# Designing a minibinder against the phosphatase YwlE

A site made largely of loops, with charged groups close to greasy ones, poses a chemical problem: a binder has to cover the nonpolar surface without leaving buried polar groups short of partners. The site here belongs to YwlE, a protein-arginine phosphatase from Bacillota, and the binder has 67 residues. All the complexes are modeled, so structures and binding outcomes alike are predictions rather than measurements.

Target sequence: MKKILFVCTGNTCRSSMAEGLFKDMLKKAKKENNIEVLSAGIFALPNQPASEQAIIVMRDENIDISKHRSKQLTSEMINDVDYIFAMTRGHKQAILQVDPSSDKKIFTLKEYIGESGDIADPYGQSVNVYKESLNEIKNALQKVLEKLDI

Starting binder: SVDAIIDRIFEDKPERAALIKERIRELARRNPEKYRELSRRIRLMPGTSPREAQPLFERHMKHLGLL

Here is the predicted structure of the unmutated complex.
């Protein structure tokens, strides 16, 4: 079984949406039983729900993340997974700081699909800004699914 | 350093940065293990925007009983 980890700062916005989106994509592709999808934050309070705006925009995609609970990134998590997708280059650098030896399995989401830039941070902004981040993540994840040999 | 990261994150709120640094120093004296955990996590934050980091810092400090 492959394990995939999405990482942002607090694990209540971007990485929680990425986890939900990718789980839904795998379910629709009938690959969910071979792939475990996880998310964490580099500076997270544990057991926090996803932001209200994230829950709202994911519900519009018919995906329920209301049961999401945040997790703090640990060295054990980094070591245990096969792929790590960071939302930004800053997140990627933080992961490498925790475990420099894991560089071959750590990518930003954009980097993995051959694009430049980072996934924009919607925190503290309107539902529309969250929707823009969701769409950017969704488009990237569609390409990740095609590229992964799973 | 931890102090430098906090100063960057709260550069628009220097009085708040000073309070947070003071409370983290109190934590270091009172509970060195929790201080080491917190400082390790803070050192991961240099690439995080102040807008995203400030409320997370506030919640962490409140969770620890420091604010």
């Amino acid at each position: 079984m492959k394990k995939i980890l999405f990482v942002c700062t607090g694990n209540t916005c971007r990485s929680s949406m990425a986890e939900g989106l990718f789980k839904d994509m795998l379910k629709k592709a009938k690959k969910e039983n071979n792939i475990e999808v996880l998310s964490a934050g580099i500076f997270a309070l544990p057991n926090q729900p996803a932001s209200e705006q994230a829950i709202i925009v994911m519900r519009d995609e018919n995906i329920d993340i209301s049961k999401h609970r945040s997790k703090q990134l640990t060295s054990e998590m980094i070591n245990d997974v096969d792929y790590i997708f960071a939302m930004t280059r800053g997140h990627k650098q933080a992961i490498l700081q925790v475990d420099p030896s894991s560089d071959k399995k750590i990518f930003t989401l954009k980097e993995y699909i051959g694009e430049s830039g980072d996934i924009a941070d919607p925190y503290g902004q309107s539902v529309n800004v969250y929707k823009e981040s969701l769409n950017e993540i969704k488009n990237a994840l569609q390409k990740v699914l095609e590229k992964l040999d799973i | 350093s931890v102090d430098a990261i906090i100063d960057r994150i709260f550069e628009d709120k220097p009085e708040r940065a000073a309070l947070i640094k003071e409370r983290i120093r109190e934590l270091a004296r009172r509970n060195p293990e929790k201080y080491r955990e917190l400082s390790r996590r803070i050192r991961l934050m240099p690439g995080t925007s102040p807008r995203e980091a400030q409320p997370l810092f506030e919640r962490h400090m409140k969770h620890l009983g420091l604010l």

The binder meets the target through its third and fourth helices. Each design makes one or two changes to the current lead, the best binder so far, and is compared with it.

Design 1. The change is H to Q at position 60, in helix 4, where the histidine rests against the target's F43, A44 and L45. It leaves the binder a weaker one by prediction, and is dropped. No reliable bound arrangement emerges. Glutamine can still hydrogen bond, so the missing feature may be the flat ring.

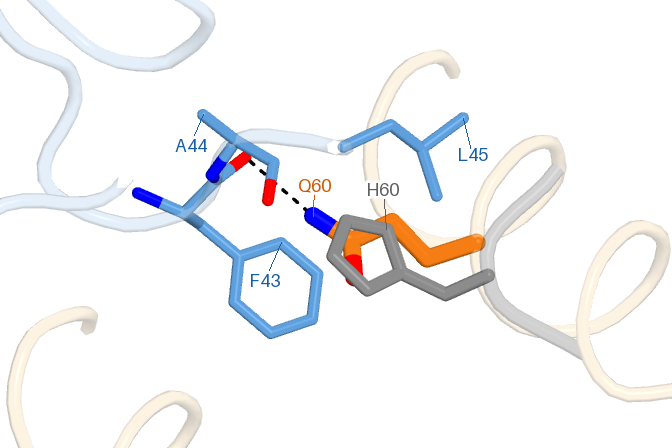
H to Q at position 60 beside target F43, A44 and L45, with the old side chain gray, the new one orange and target residues blue. Throughout, dashed lines are the polar contacts of just the one model drawn; the discussion ignores those that don't recur across predictions.

Design 2. L to I at position 67 alters the binder's last residue, which has no lasting contact with the target. Placed in the current lead, it leaves predicted binding about where it was. Isoleucine also stays clear of the interface, and the lead keeps its leucine.

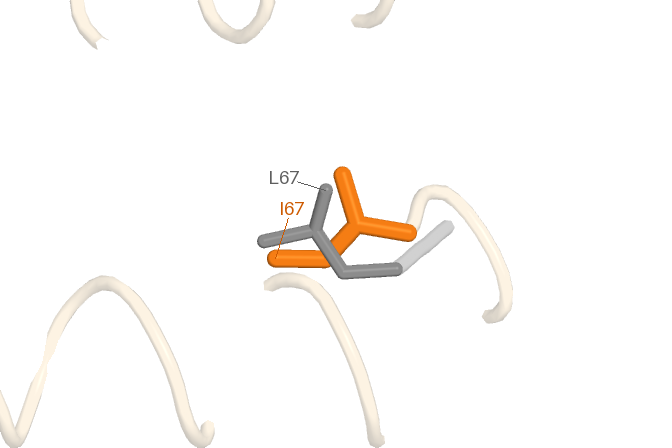
L to I at position 67, with no target residue near enough to draw.

Design 3. R to Q at position 59 comes with H to N at position 60. The arginine grazes target L45 and Y123, while the histidine lies on target F43, A44 and L45. Should the binder carry both, its affinity is expected to fall, so neither is kept. Q59 grazes the same residues, but N60 reaches only F43, and binder R43 loses its backbone hydrogen bond to target Q97. The shrunken contact at 60 is a plausible cause, though the pair cannot be separated.

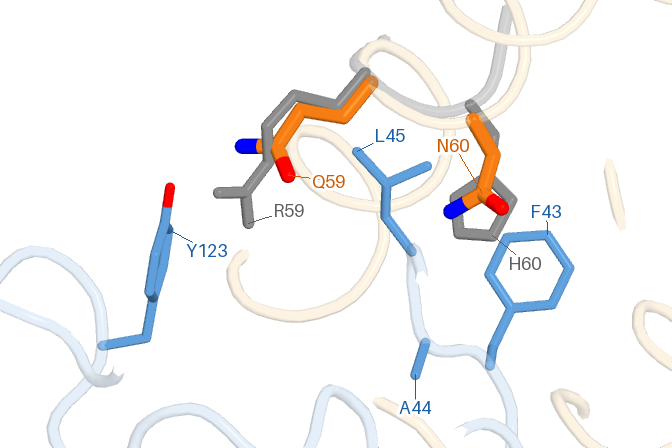
R to Q at position 59 and H to N at position 60, with target F43, A44, L45 and Y123.

Design 4. L to A at position 44 shortens a helix 3 side chain that sits against target A94, Q97 and V98. This leaves a binder predicted to be weaker, and the lead stands. Alanine only brushes that patch, and binder R43 loses its bond to Q97. New hydrogen bonds from binder T48 and S49 apparently cannot repay the lost nonpolar contact.

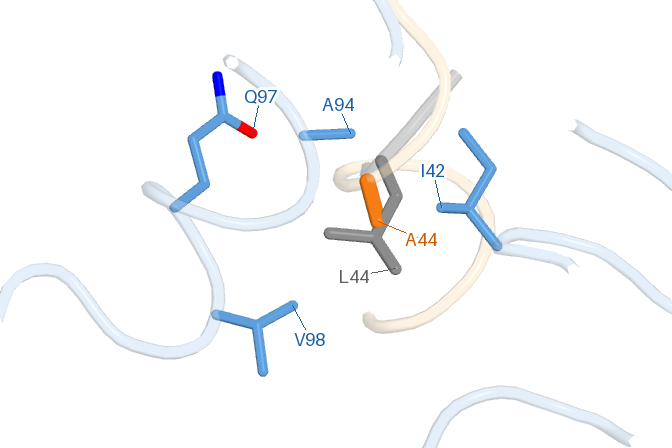
L to A at position 44, with target I42, A94, Q97 and V98.

Design 5. L to Y at position 44 sets a large aromatic ring in place of the leucine on target A94, Q97 and V98. In the current lead, it shifts modeled binding unfavorably and is set aside. Tyrosine keeps V98 but trades A94 and Q97 for target I42 and L73, and the bond from binder R43 to Q97 again disappears. Extra bulk seems to change how the helix sits.

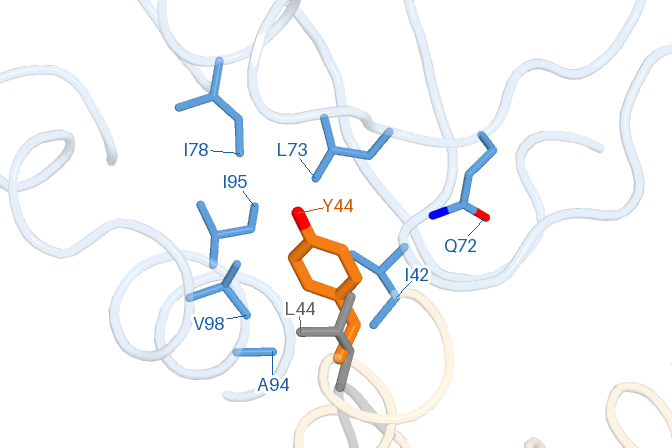
L to Y at position 44, with target residues including I42, L73, A94 and V98.

Design 6. G to E at position 47 is paired with R to K at position 51. The loop glycine skims target G90. The arginine, in helix 4, forms a salt bridge with target D121, hydrogen bonds to the backbone of D121 and Y123, and touches Q125. With both changes, predicted affinity falls, and the lead stays. E47 finds no steady partner, and K51 retains only Q125. Lysine may be unable to reproduce arginine's spread of hydrogen bonds, but the glutamate could share the blame.

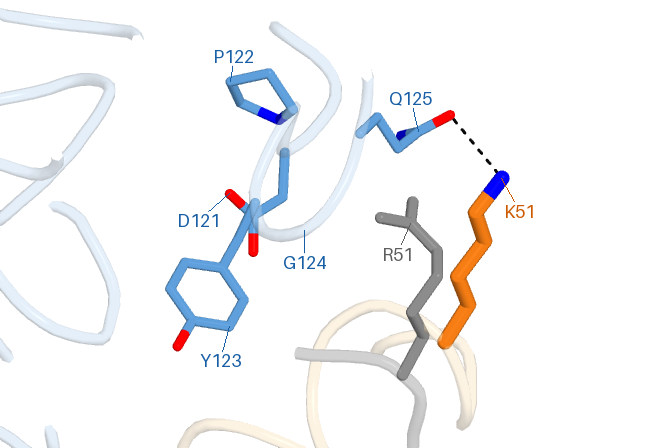
R to K at position 51, with the target stretch from D121 to Q125.

Design 7. R to K at position 43 accompanies R to I at position 51. Binder R43 makes a backbone hydrogen bond with target Q97, and R51 engages target D121, Y123 and Q125. The pair leaves the binder weaker in the model and is discarded. No trustworthy complex forms. Isoleucine cannot make a salt bridge, which may matter, although neither change is tested alone.

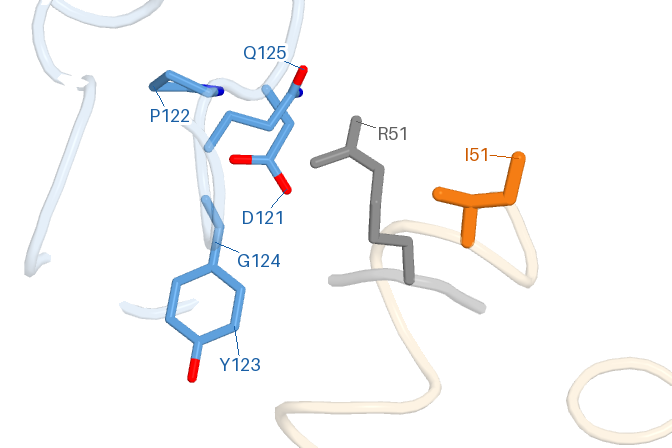
R to I at position 51, with target D121, P122, Y123, G124 and Q125.

Design 8. L to N at position 44 swaps the leucine on target A94, Q97 and V98 for a polar residue of similar shape. Placed in the current lead, it moves predicted binding unfavorably, so leucine stays. The model finds no dependable placement. Taken with alanine and tyrosine, this suggests that the patch needs both nonpolar character and moderate size.

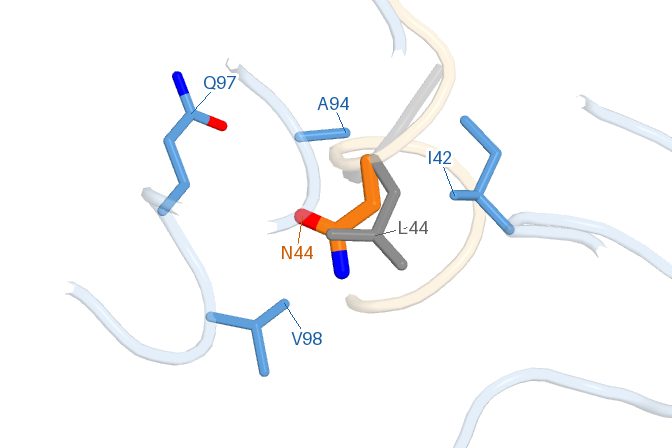
L to N at position 44, with target I42, A94, Q97 and V98.

Design 9. H to I at position 60 offers a purely nonpolar side chain to the histidine's neighbors, target F43, A44 and L45. Should the binder carry it, computed affinity will fall, and it is not adopted. The bound arrangement is again uncertain. Since polar and greasy substitutes both lose, the ring's shape may count for more than polarity.

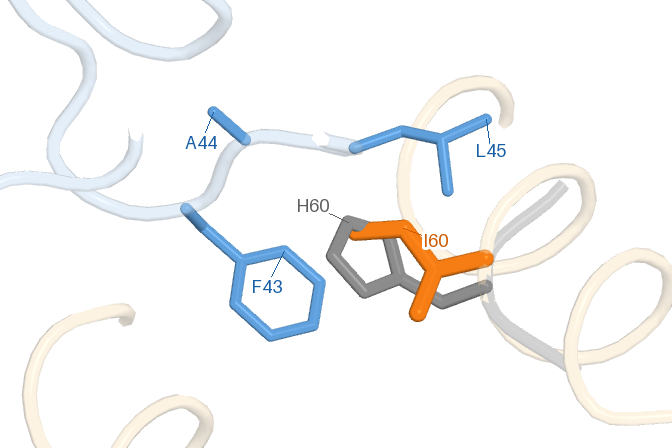
H to I at position 60, with target F43, A44 and L45.

Design 10. G to S at position 47 and T to I at position 48 alter the loop between helices 3 and 4. The glycine skims target G90, and the threonine lightly meets target T9 and I42. Together they leave a binder predicted to be stronger, which becomes the current lead. S47 hydrogen bonds to the backbone of G90, while I48 nestles against target I42, G90 and H91. Binder E52 gains a hydrogen bond to H91, though a few other contacts lapse. The loop probably helps by turning loose proximity into a close fit, but neither change can claim the credit alone.

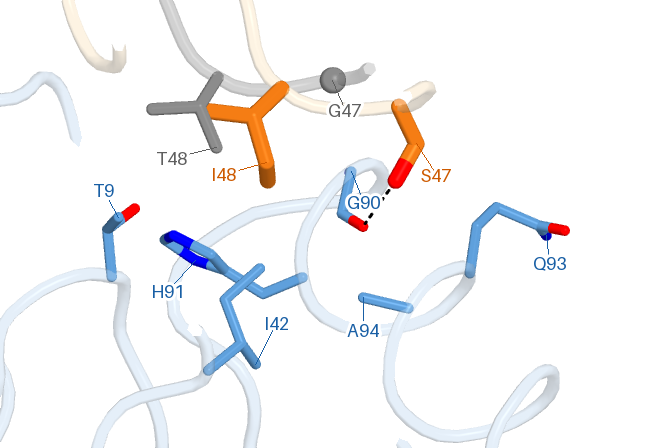
G to S at position 47 and T to I at position 48, with target residues including T9, I42, G90 and H91.

Design 11. P to M at position 55 joins H to M at position 60. The proline lies against target Y123, and the histidine against target F43, A44 and L45. Placed in the current lead, they shift predicted binding sharply for the worse and are dropped. No credible complex results. Two rings give way to flexible chains, and either loss could be responsible.

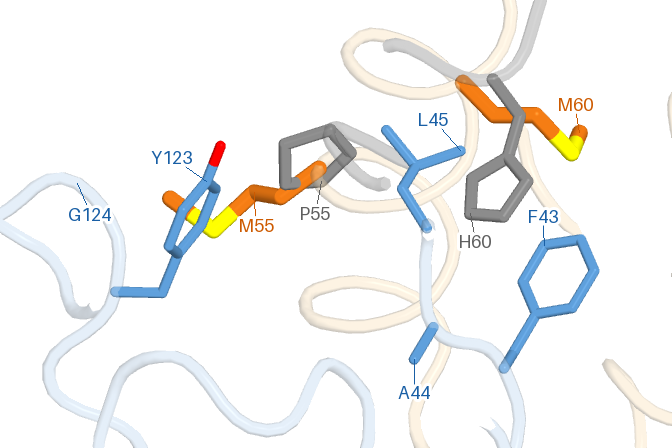
P to M at position 55 and H to M at position 60, with target F43, A44, L45, Y123 and G124.

Design 12. P to L at position 55 changes only the helix 4 residue that touches target Y123. Should the binder carry it, affinity is expected to fall steeply, so proline remains. The model cannot place this binder with confidence. Proline's compact ring often stacks well on aromatic residues, and it also restrains the backbone. Leucine may forfeit either benefit.

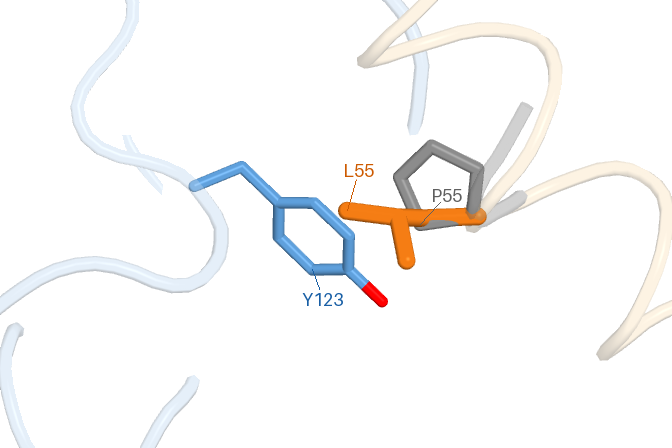
P to L at position 55, with target Y123.

Design 13. L to R at position 56 puts a charge where leucine contacts target T9 and G10. This leaves the binder stronger by prediction, and it becomes the current lead. R56 keeps T9, reaches target F43 and Y123, and forms a salt bridge with D121. Its long stem can preserve nonpolar contact while its tip pairs with the acid, which apparently outweighs the nearby positive charge of target R14.

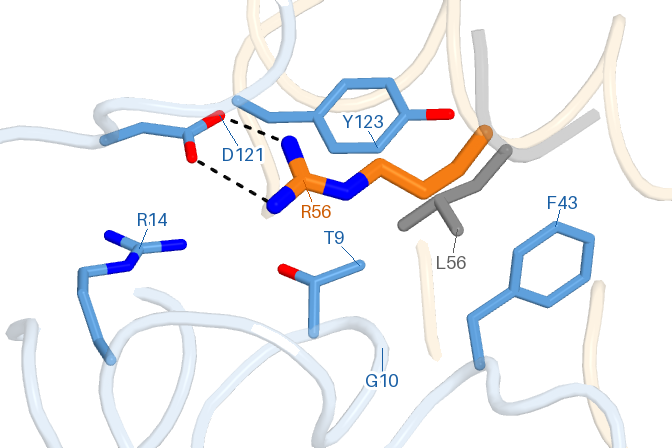
L to R at position 56, with target T9, G10, R14, F43, D121 and Y123.

Design 14. E to A at position 52 removes a helix 4 carboxylate that hydrogen bonds to target T9 and H91 and forms a salt bridge with R14, while lying against the like-charged D121. In the current lead, it shifts modeled binding very unfavorably and is rejected. No convincing bound arrangement remains. The glutamate's polar network seems to be worth far more than any relief from repulsion by D121.

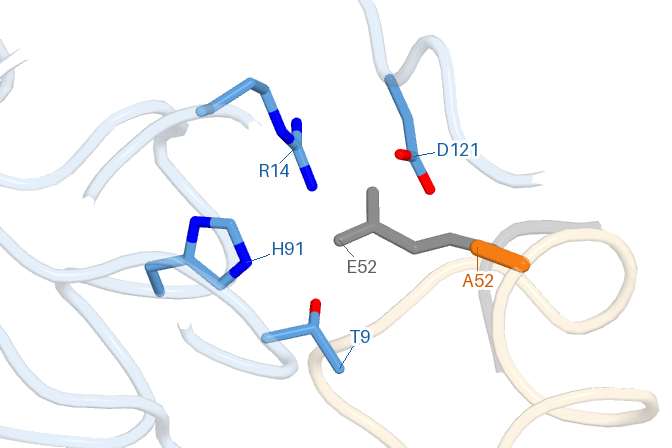
E to A at position 52, with target T9, R14, H91 and D121.

Design 15. I to W at position 42 enlarges a helix 3 residue that rests on target F43. With this change, predicted affinity drops heavily, and the lead is unchanged. Tryptophan still touches F43, but binder L38 loses that ring, binder M45 loses target I42, and binder S47 loses its bond to G90. Although binder R41 gains hydrogen bonds, the bulk probably unseats the surrounding fit.

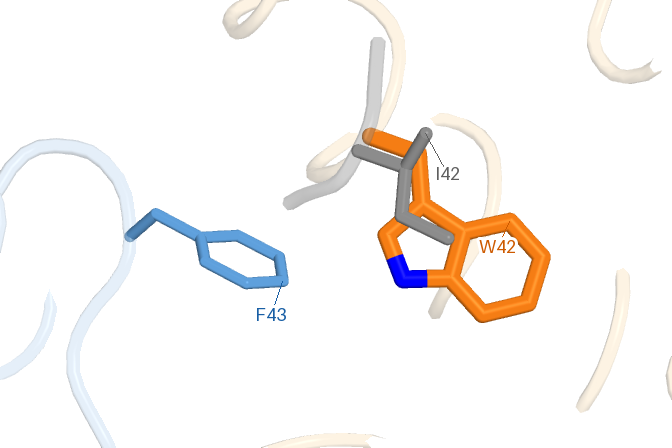
I to W at position 42, with target F43.

Design 16. R to N at position 59 shortens and neutralizes a helix 4 residue that leans on target L45. It leaves an about equally good binder in the model, and the lead keeps arginine. N59 just brushes target L45 and Y123, suggesting that neither length nor charge contributes much here.

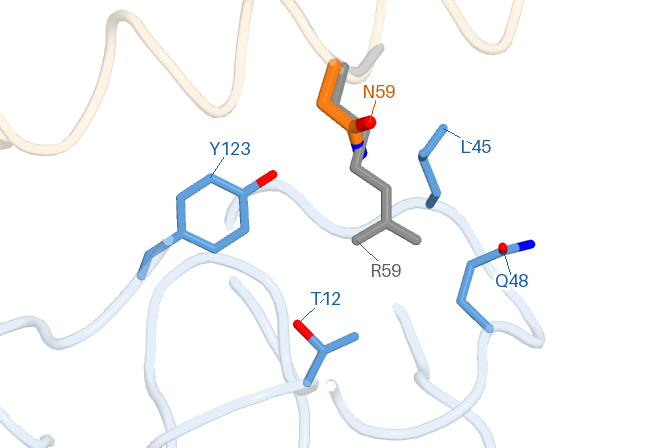
R to N at position 59, with target T12, L45, Q48 and Y123.

Design 17. M to L at position 45 alters a helix 3 residue that touches target I42 and F43. Placed in the current lead, it shifts predicted binding favorably and is carried forward. The leucine contacts only F43, binder E52 regains close contact with target T9, and binder R56 slips off F43. These contacts do not explain the gain, though a less flexible side chain may cost less to fix in place.

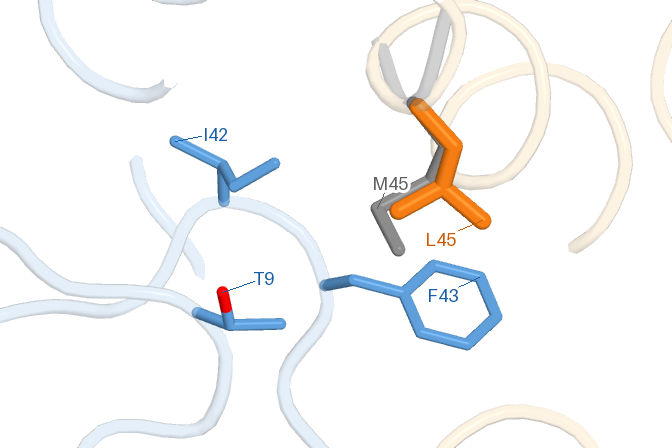
M to L at position 45, with target T9, I42 and F43.

Design 18. E to K at position 52 reverses the charge of the residue that bonds with target T9, R14 and H91 and lies beside D121. Should the binder carry it, computed affinity will fall sharply, so glutamate stays. K52 touches only D121, and binder I48 pulls away from target G90 and H91. As with alanine, the likely cost is the loss of the carboxylate's bonds, which a positive charge beside D121 does not offset.

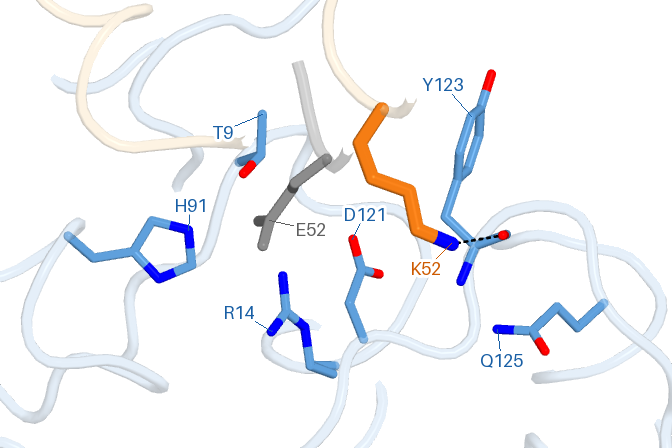
E to K at position 52, with target residues including T9, R14, H91 and D121.

Design 19. R to H at position 59 replaces the arginine on target L45 with a small ring. This leaves a binder predicted to be about as good, and the lead stands. Like asparagine, histidine only grazes target L45 and Y123, consistent with a tolerant position at the rim.

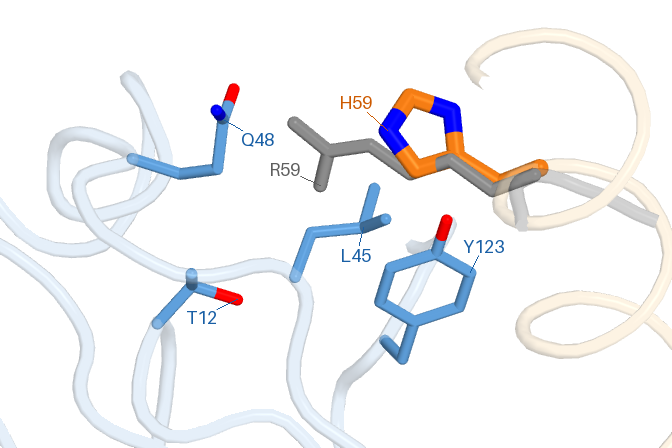
R to H at position 59, with target T12, L45, Q48 and Y123.

The best binder overall is design 17, which carries M to L at position 45, G to S at position 47, T to I at position 48 and L to R at position 56. It is predicted to bind far better than the start, and its modeled interface is confident.

Final binder: SVDAIIDRIFEDKPERAALIKERIRELARRNPEKYRELSRRIRLLPSISPREAQPRFERHMKHLGLL

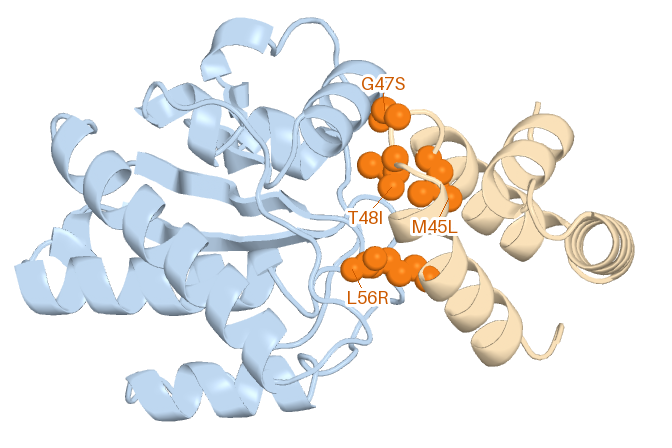
The whole final complex, with the target pale blue, the binder pale orange and the side chains that differ from the start as orange spheres.

For this target, the predictions favor a charged center surrounded by closely sized side chains. At the center, they favor glutamate at binder position 52, facing target T9, R14 and H91, and arginine at 56, paired with target D121. In the loop, serine at 47 and isoleucine at 48 are favored as a pair against target G90 and H91.

Around that center, the models prefer isoleucine at 42 and leucine at 45 on target F43, leucine at 44 near target V98, proline at 55 on target Y123, and histidine at 60 along target F43, A44 and L45. Binder positions 59 and 67 tolerate the single changes tried. The case for R51 is less certain, since it is changed only in pairs and makes no steady contact in the final model.

The predictions argue against removing or reversing the charge at 52, putting a large aromatic at 42 or 44, making 44 small or polar, and giving up the rings at 55 and 60.